The target is a bacterial BrnT family toxin.

Target sequence: MDFEWDENKRLRNLDKHNIDFAVATEVFQDQERIETEDTREDYGEERIQVIGMAKPGILFVVYTERNSGNSYRLISARRANRKERAIYNSMLGQ

Starting nanobody, numbered sequentially along the chain: QLQLVESGGGLVQAGGSMRLSCAASGTGSLTNMGWHRQAPGKQRELVARIMRRSTRYDDSVKGRFTISRDNTKNTVYLQMNSLKVEDTAVYYCAAVRIADGFDGGMEAYWGQGTQVTVSS

Predicted starting complex, target first:
Amino acid sequence: MDFEWDENKRLRNLDKHNIDFAVATEVFQDQERIETEDTREDYGEERIQVIGMAKPGILFVVYTERNSGNSYRLISARRANRKERAIYNSMLGQ
Amino acid sequence: QLQLVESGGGLVQAGGSMRLSCAASGTGSLTNMGWHRQAPGKQRELVARIMRRSTRYDDSVKGRFTISRDNTKNTVYLQMNSLKVEDTAVYYCAAVRIADGFDGGMEAYWGQGTQVTVSS
Repeated sequence: MDFEWDENKRLRNLDKHNIDFAVATEVFQDQERIETEDTREDYGEERIQVIGMAKPGILFVVYTERNSGNSYRLISARRANRKERAIYNSMLGQ
Repeated sequence: QLQLVESGGGLVQAGGSMRLSCAASGTGSLTNMGWHRQAPGKQRELVARIMRRSTRYDDSVKGRFTISRDNTKNTVYLQMNSLKVEDTAVYYCAAVRIADGFDGGMEAYWGQGTQVTVSS
């Protein structure tokens, strides 16, 4: 899986949330990650929300698919809040 | 406002099969649904989950249980084969949806549960 992002967005996200997109890509190696589509608005593209584990802990990441699903473009990344962590933990397998 | 209604539970002999259904009512499609179970005196645990592009199974049920979805009926199924006494539990359907709000997030919804009892 290839990852991409707007470099200015990466820098703003790092400044705002203290999460580097490069580190946020680790959530896609988490087999326990939870994904759902964001259909609240018409964004002109499909947006997917994911909660998953990375080195800093459980993250909330927004991405879209590009190149017919061959790459993921990161849009934002932050630490998961308490409610999101509870959902993640409730869905763990063994 | 999402409502989940489980059906299909009951009594079955060990080695037998059973299919659970979870019908979803309310607005929107469901792209993240699953089954959890709770045996007496134990914590609720994941059994199976179906997402956009993947399925996930607890190790104790792999090869015996199959989760599937019929989008035309907004229904998720759990086919349970080779049932064991230790599969006895209340089985709950669960869904994860986008929470209302500015920056998104997720919410979980749960059904009422259906009893599965496996006798030896």

Every structure and binding outcome described here was computed rather than measured.

## Mutant 1

In the predictions, Met106→Ile + Glu107→Val seemed to hurt binding. In the nanobody's CDR3 loop, Met106 had nestled against target Ile34, Thr36, Gln49, Val50 and Ile51, while Glu107 formed a salt bridge with target Lys83. Valine cannot pair with a charge, but the mutant could not be placed reliably, and neither replacement could be blamed alone.

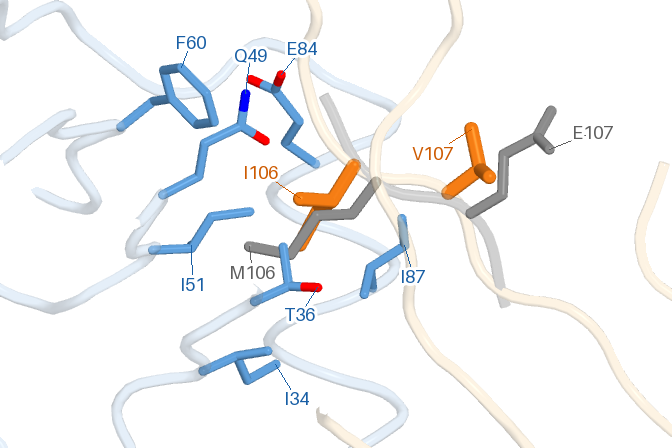
Met106→Ile + Glu107→Val, with old side chains in gray, new ones in orange, and target residues including Ile34, Ile51 and Ile87 in blue. These views use one predicted model apiece and draw its polar contacts as dashes; the text follows the consensus of the predictions, so the two can differ.

## Mutant 2

The Met106→Ala variant was predicted to bind less strongly than the starting design. No dependable pose emerged, but alanine was probably too short to cover the largely hydrophobic patch that methionine had reached on the target's strands.

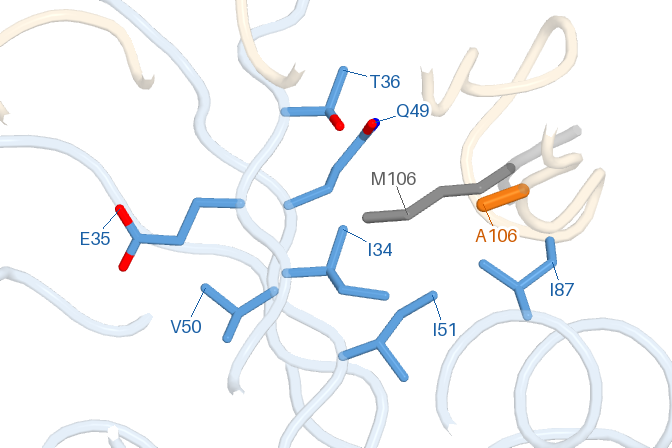
Met106→Ala beside target Ile34, Thr36, Gln49 and Ile51.

## Mutant 3

Arg49→Met + Arg56→Asn + Ala99→Glu favored binding in the model and gave the new working design. In CDR2, Met49 packed against target Met91, whose backbone the arginine had hydrogen-bonded. Asn56 traded a salt bridge with target Glu32 for hydrogen bonds to that residue and the Met91 backbone. In CDR3, Ala99 had only grazed target Arg40, whereas Glu99 paired with target Lys83. The individual contributions were not separated.

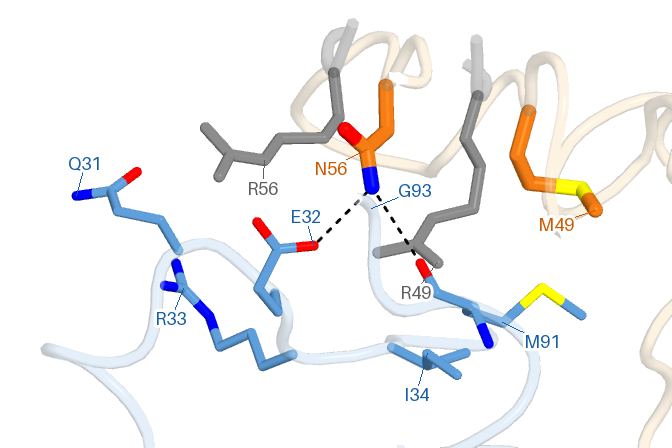
Arg49→Met + Arg56→Asn near target Glu32 and Met91.

## Mutant 4

Following Ile98→Lys + Met106→Lys + Glu107→Tyr, the complex showed greatly impaired predicted binding. Ile98 had rested against target Thr36, Asp38, Arg40 and Gln49, while Glu107 made only glancing contact. The mutant's placement was uncertain, but positive charges near target Arg40 and on the patch beneath binder Met106 were plausible liabilities.

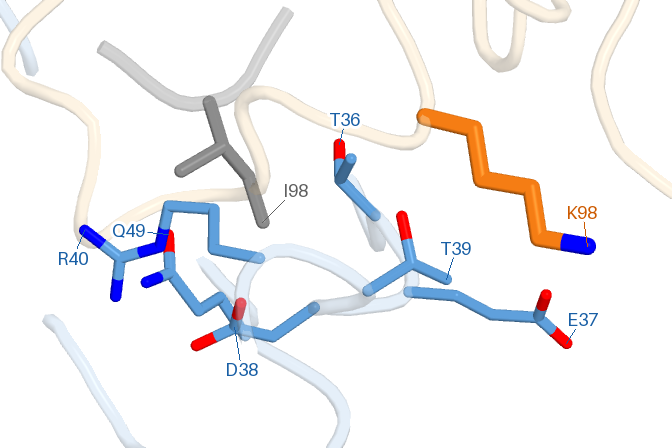
Ile98→Lys, laid onto the earlier pose, near target Thr36, Asp38 and Arg40.

## Mutant 5

With Arg53→Ser + Gly105→Ser, computed affinity fell far below that of the working design. Although close to the target's like-charged Arg33, binder Arg53 had formed salt bridges with target Glu35 and Glu65 and a hydrogen bond with Tyr72. Gly105 had merely skirted the surface. Losing the arginine's charge and reach may have mattered, though no reliable pose confirmed this.

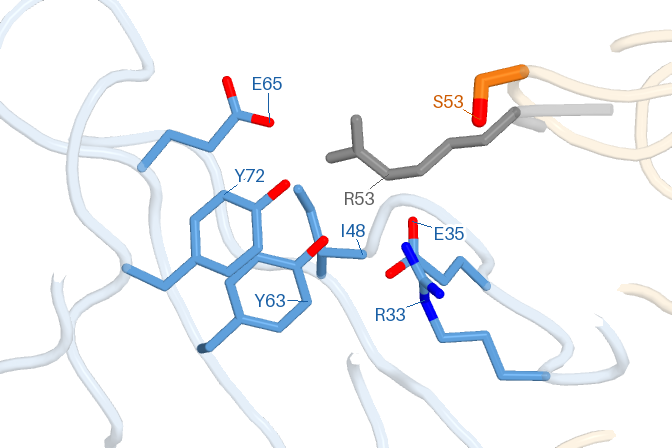
Arg53→Ser, laid onto the earlier pose, near target Glu35, Glu65 and Tyr72.

## Mutant 6

After Arg52→Ser, predicted affinity was much lower. This CDR2 arginine had lain against target Ile48 and formed salt bridges with Glu35, Glu46 and Glu65. The mutant found no convincing placement, suggesting that this acidic cluster needed a long, positive partner.

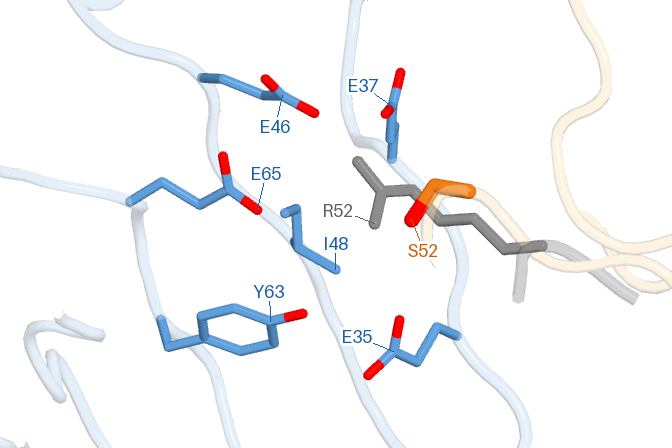
Arg52→Ser facing target Glu35, Glu46, Ile48 and Glu65.

## Mutant 7

Asn56→Arg + Ile98→Ser appeared to help modelled binding, and both replacements entered the working design. Arg56 restored the salt bridge with target Glu32. Ser98 gave up isoleucine's packing and only brushed the target, while binder Met106 gained contact with target Thr36 and a backbone hydrogen bond to Glu84. The smaller residue may have let CDR3 settle, or the charge pair may have supplied the gain.

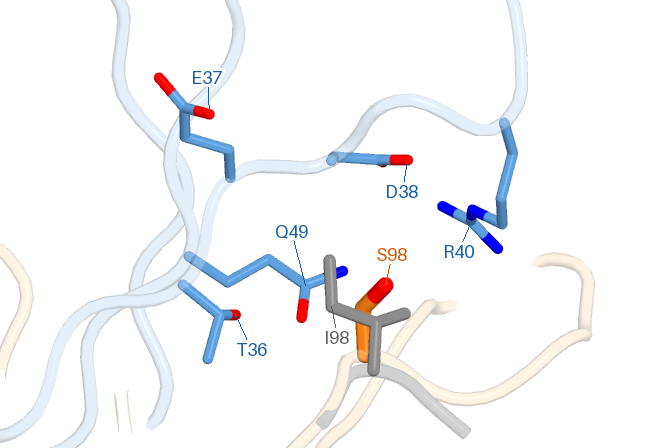
Ile98→Ser near target Thr36, Glu37 and Gln49.

## Mutant 8

The Asn32→Asp + Val96→Met + Ser98→Arg variant was expected to bind far less strongly. Asn32, in CDR1, had hydrogen-bonded to the backbone of target Glu35, and Val96, in CDR3, had leaned on the target's helical Ile87 and Met91. Without a trustworthy pose, repulsion of aspartate by the acidic strand and crowding at binder positions 96 and 98 remained conjectures.

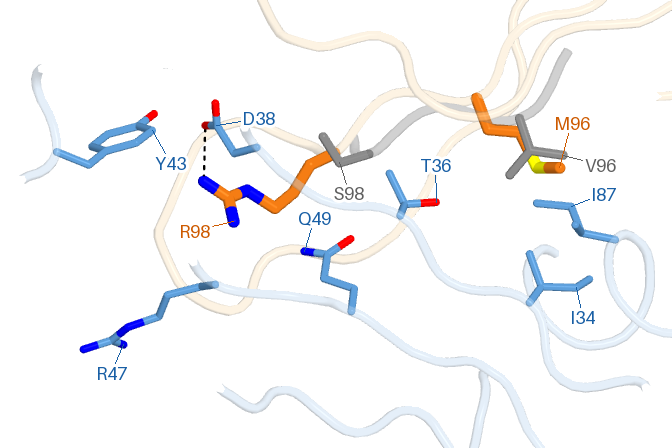
Val96→Met + Ser98→Arg near target Ile34, Asp38 and Ile87.

## Mutant 9

Asn32→Tyr strongly disfavored binding in the model. The ring packed against target Ile34 and Met91, but the hydrogen bond to the Glu35 backbone disappeared, and binder Arg52 and Arg53 stopped packing against that glutamate. The added hydrophobic contact apparently could not replace a close polar fit along the strand.

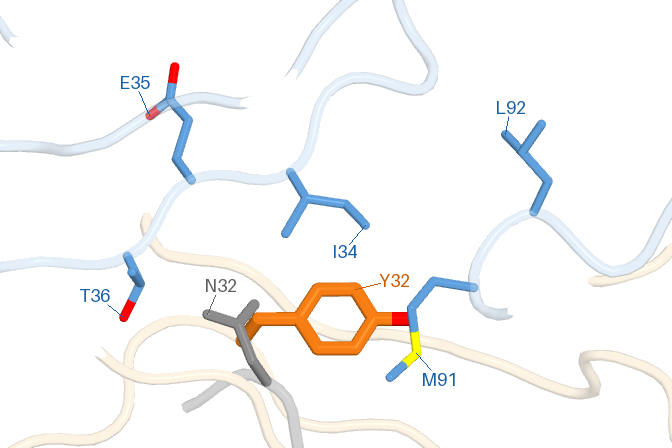
Asn32→Tyr beside target Ile34, Glu35 and Met91.

## Mutant 10

Following Asn32→Phe + Arg56→Ser, predicted binding was severely impaired. Like tyrosine, phenylalanine exchanged the backbone hydrogen bond for contact with target Ile34 and Met91. Position 56 lost its salt bridge with target Glu32, as did binder Arg52 with target Glu35, so both replacements may have carried a cost.

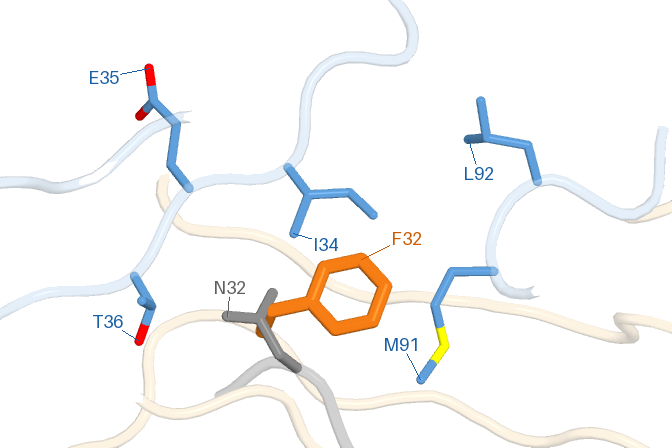
Asn32→Phe beside target Ile34, Glu35 and Met91.

## Mutant 11

Asn32→Tyr + Arg52→Ser sharply lowered computed affinity relative to the working design. The nanobody adopted a different pose, with Tyr32 against target Ile87 and Leu92, and Ser52 hydrogen-bonded to target Thr36 and the Glu37 backbone. These contacts seemed poor substitutes for the arginine's salt bridges, and each replacement had also fared badly alone.

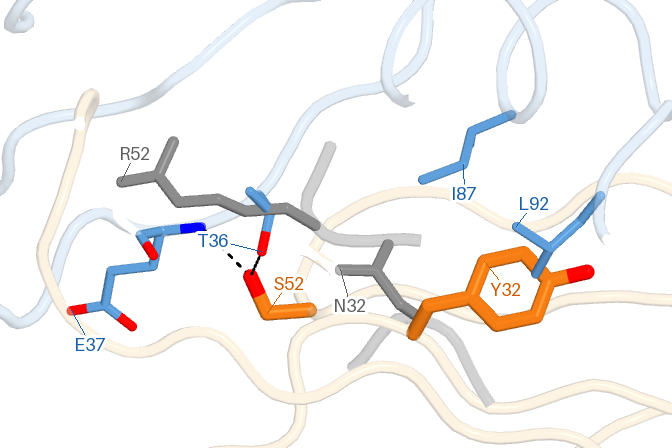
Asn32→Tyr + Arg52→Ser, with the old binder laid onto the new pose, near target Thr36, Glu37, Ile87 and Leu92.

## Mutant 12

After Gly104→Gln, predicted affinity was lower. This CDR3 glycine had sat lightly against target Arg40, Gln49 and Arg78. Glutamine packed against Arg40, but the pose shifted and binder Arg52 lost its hold on target Glu35 and Ile48. Glycine's small size or flexibility may have kept the nanobody properly seated.

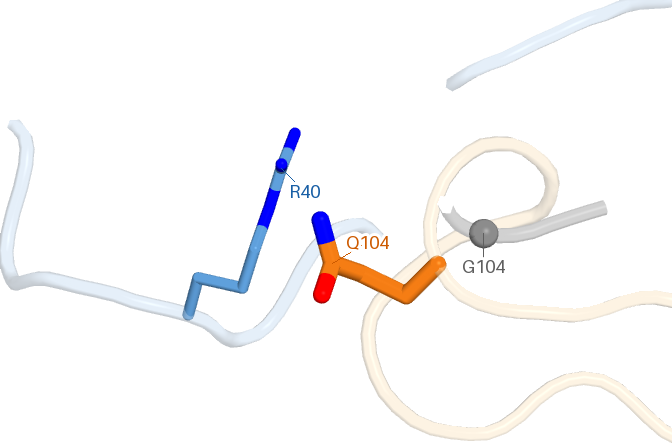
Gly104→Gln near target Arg40, with the old binder laid onto the new pose.

## Mutant 13

Arg56→Leu + Gly105→Lys + Tyr109→Met seemed to hurt modelled binding badly. Leu56 lost the salt bridge with target Glu32, Lys105 only skimmed the surface, and position 109 made no lasting contact before or after. Binder Glu99 and Glu107 also parted from target Lys83, making lost charge pairing a likely cause.

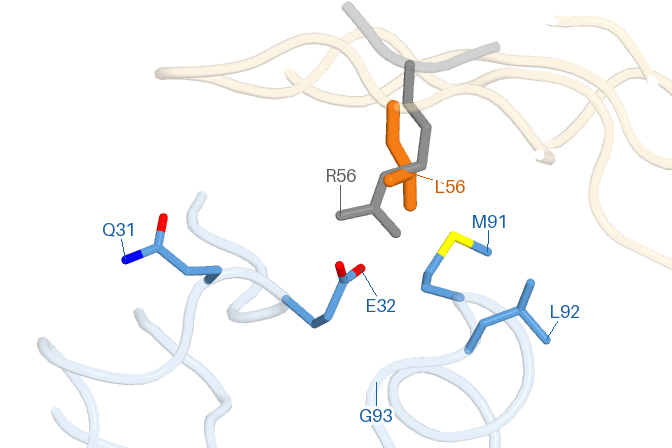
Arg56→Leu near target Glu32 and Met91.

## Mutant 14

The Met106→Ala variant, now made from the current working design, was predicted to bind less strongly. Methionine's packing across the target's strands and its backbone hydrogen bond to Glu84 vanished, leaving alanine grazing target Ile87. The pose shifted, as might be expected on removing an anchor.

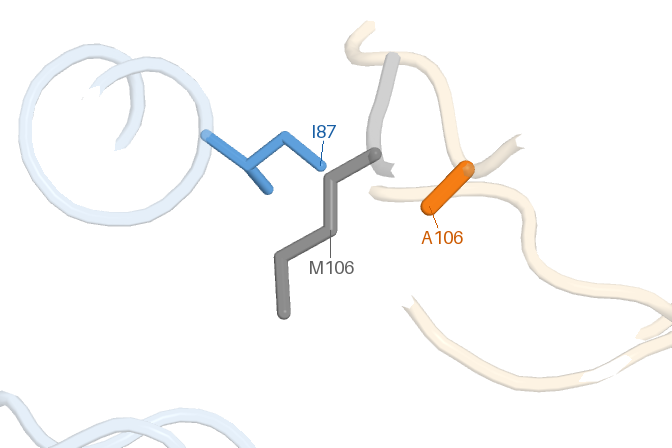
Met106→Ala near target Ile87, with the old binder laid onto the new pose.

## Mutant 15

Asp103→Glu in CDR3 favored predicted binding and joined the working design. Aspartate had lightly touched target Lys16 and Arg78, whereas the longer glutamate brushed target Phe60. Binder Arg52 regained a salt bridge with target Glu65, but it had also done so in poorer mutants, so the contacts did not clearly explain the gain.

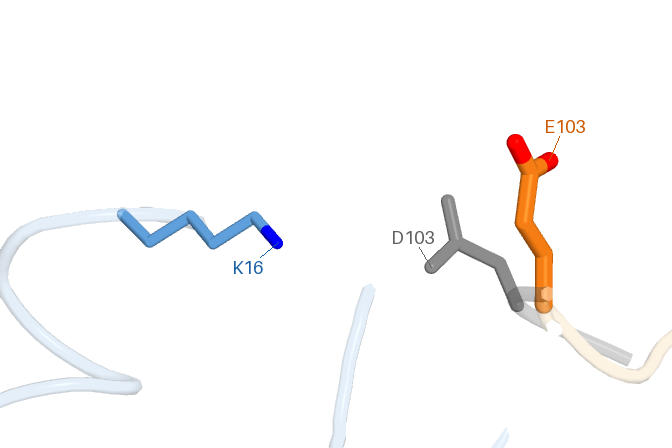
Asp103→Glu with target Lys16.

## Mutant 16

Following Arg52→Tyr + Val96→Ser, the modelled complex showed much weaker binding. Tyr52 kept the packing and hydrogen-bonded to target Glu46, but could form no salt bridges. Ser96 lost valine's contact with target Ile87, and in the shifted pose binder His36 left target Ser90 and Met91. Lost charge and lost hydrophobic contact may both have contributed.

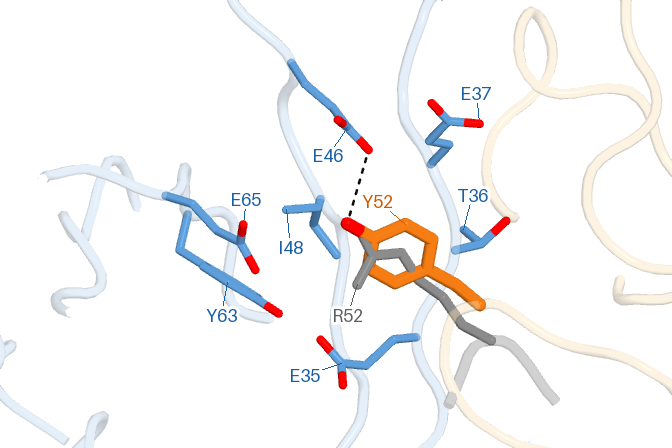
Arg52→Tyr among target Glu35, Glu37, Glu46 and Glu65.

## Mutant 17

Relative to the working design, Met106→Phe lowered computed affinity. The ring kept methionine's packing partners and also reached target Glu35 and Phe60. However, the backbone hydrogen bond to target Glu84 was lost, as was the salt bridge from binder Arg52 to target Glu65. A flexible chain probably fitted this patch better than a rigid ring.

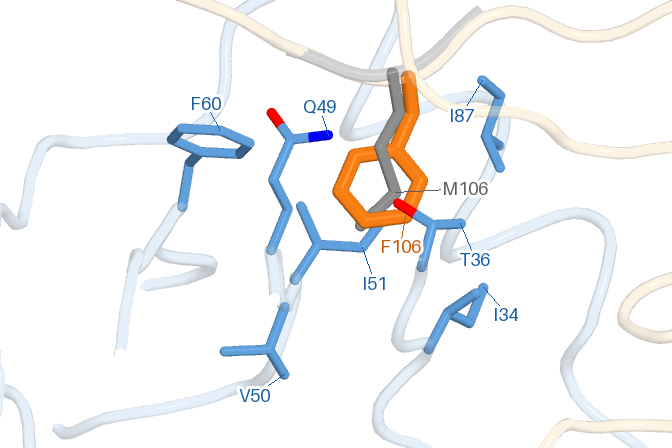
Met106→Phe against target Ile34, Gln49, Ile51 and Phe60.

## What the predictions favored

The best design was mutant 15, which differed from the start by Arg49→Met + Ile98→Ser + Ala99→Glu + Asp103→Glu. Its predicted binding was far better than the starting design's, and its interface was modelled with moderate confidence.

Final sequence: QLQLVESGGGLVQAGGSMRLSCAASGTGSLTNMGWHRQAPGKQRELVAMIMRRSTRYDDSVKGRFTISRDNTKNTVYLQMNSLKVEDTAVYYCAAVRSEDGFEGGMEAYWGQGTQVTVSS

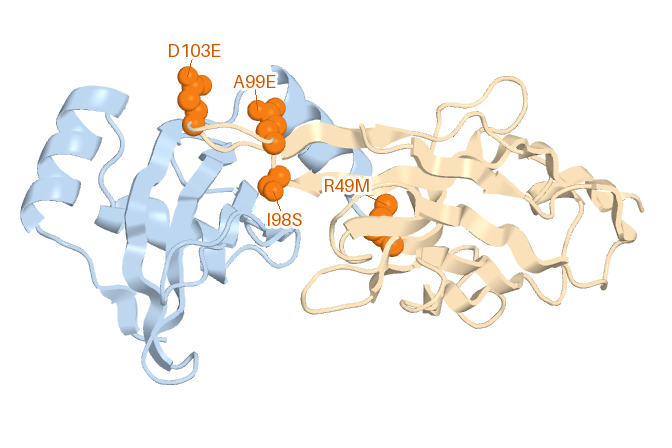
The whole final complex, with the target in pale blue, the binder in pale orange and side chains that differ from the start as orange spheres.

In CDR2, the predictions favored long, positive side chains: Arg52 against target Glu35, Glu37, Glu46 and Glu65, Arg53 beside it, and Arg56 against target Glu32. In CDR3, they favored flexible, hydrophobic Met106 on the patch around target Ile34 and Ile51, with glycine at binder position 104 and glutamate at 103. In CDR1, they favored compact, polar Asn32 at the backbone of target Glu35.

Along the target's helix, the favored binder placed Val96 against Ile87, Met49 against Met91, and Glu99 and Glu107 against Lys83. These preferences, like those for Arg53 and Arg56, came only from combined replacements and were less certain.

The predictions argued against aromatic rings at binder position 32, removing the charge at 52, enlarging Gly104, and making Met106 either small or aromatic. Extra packing tended not to pay when it displaced an existing hydrogen bond or salt bridge.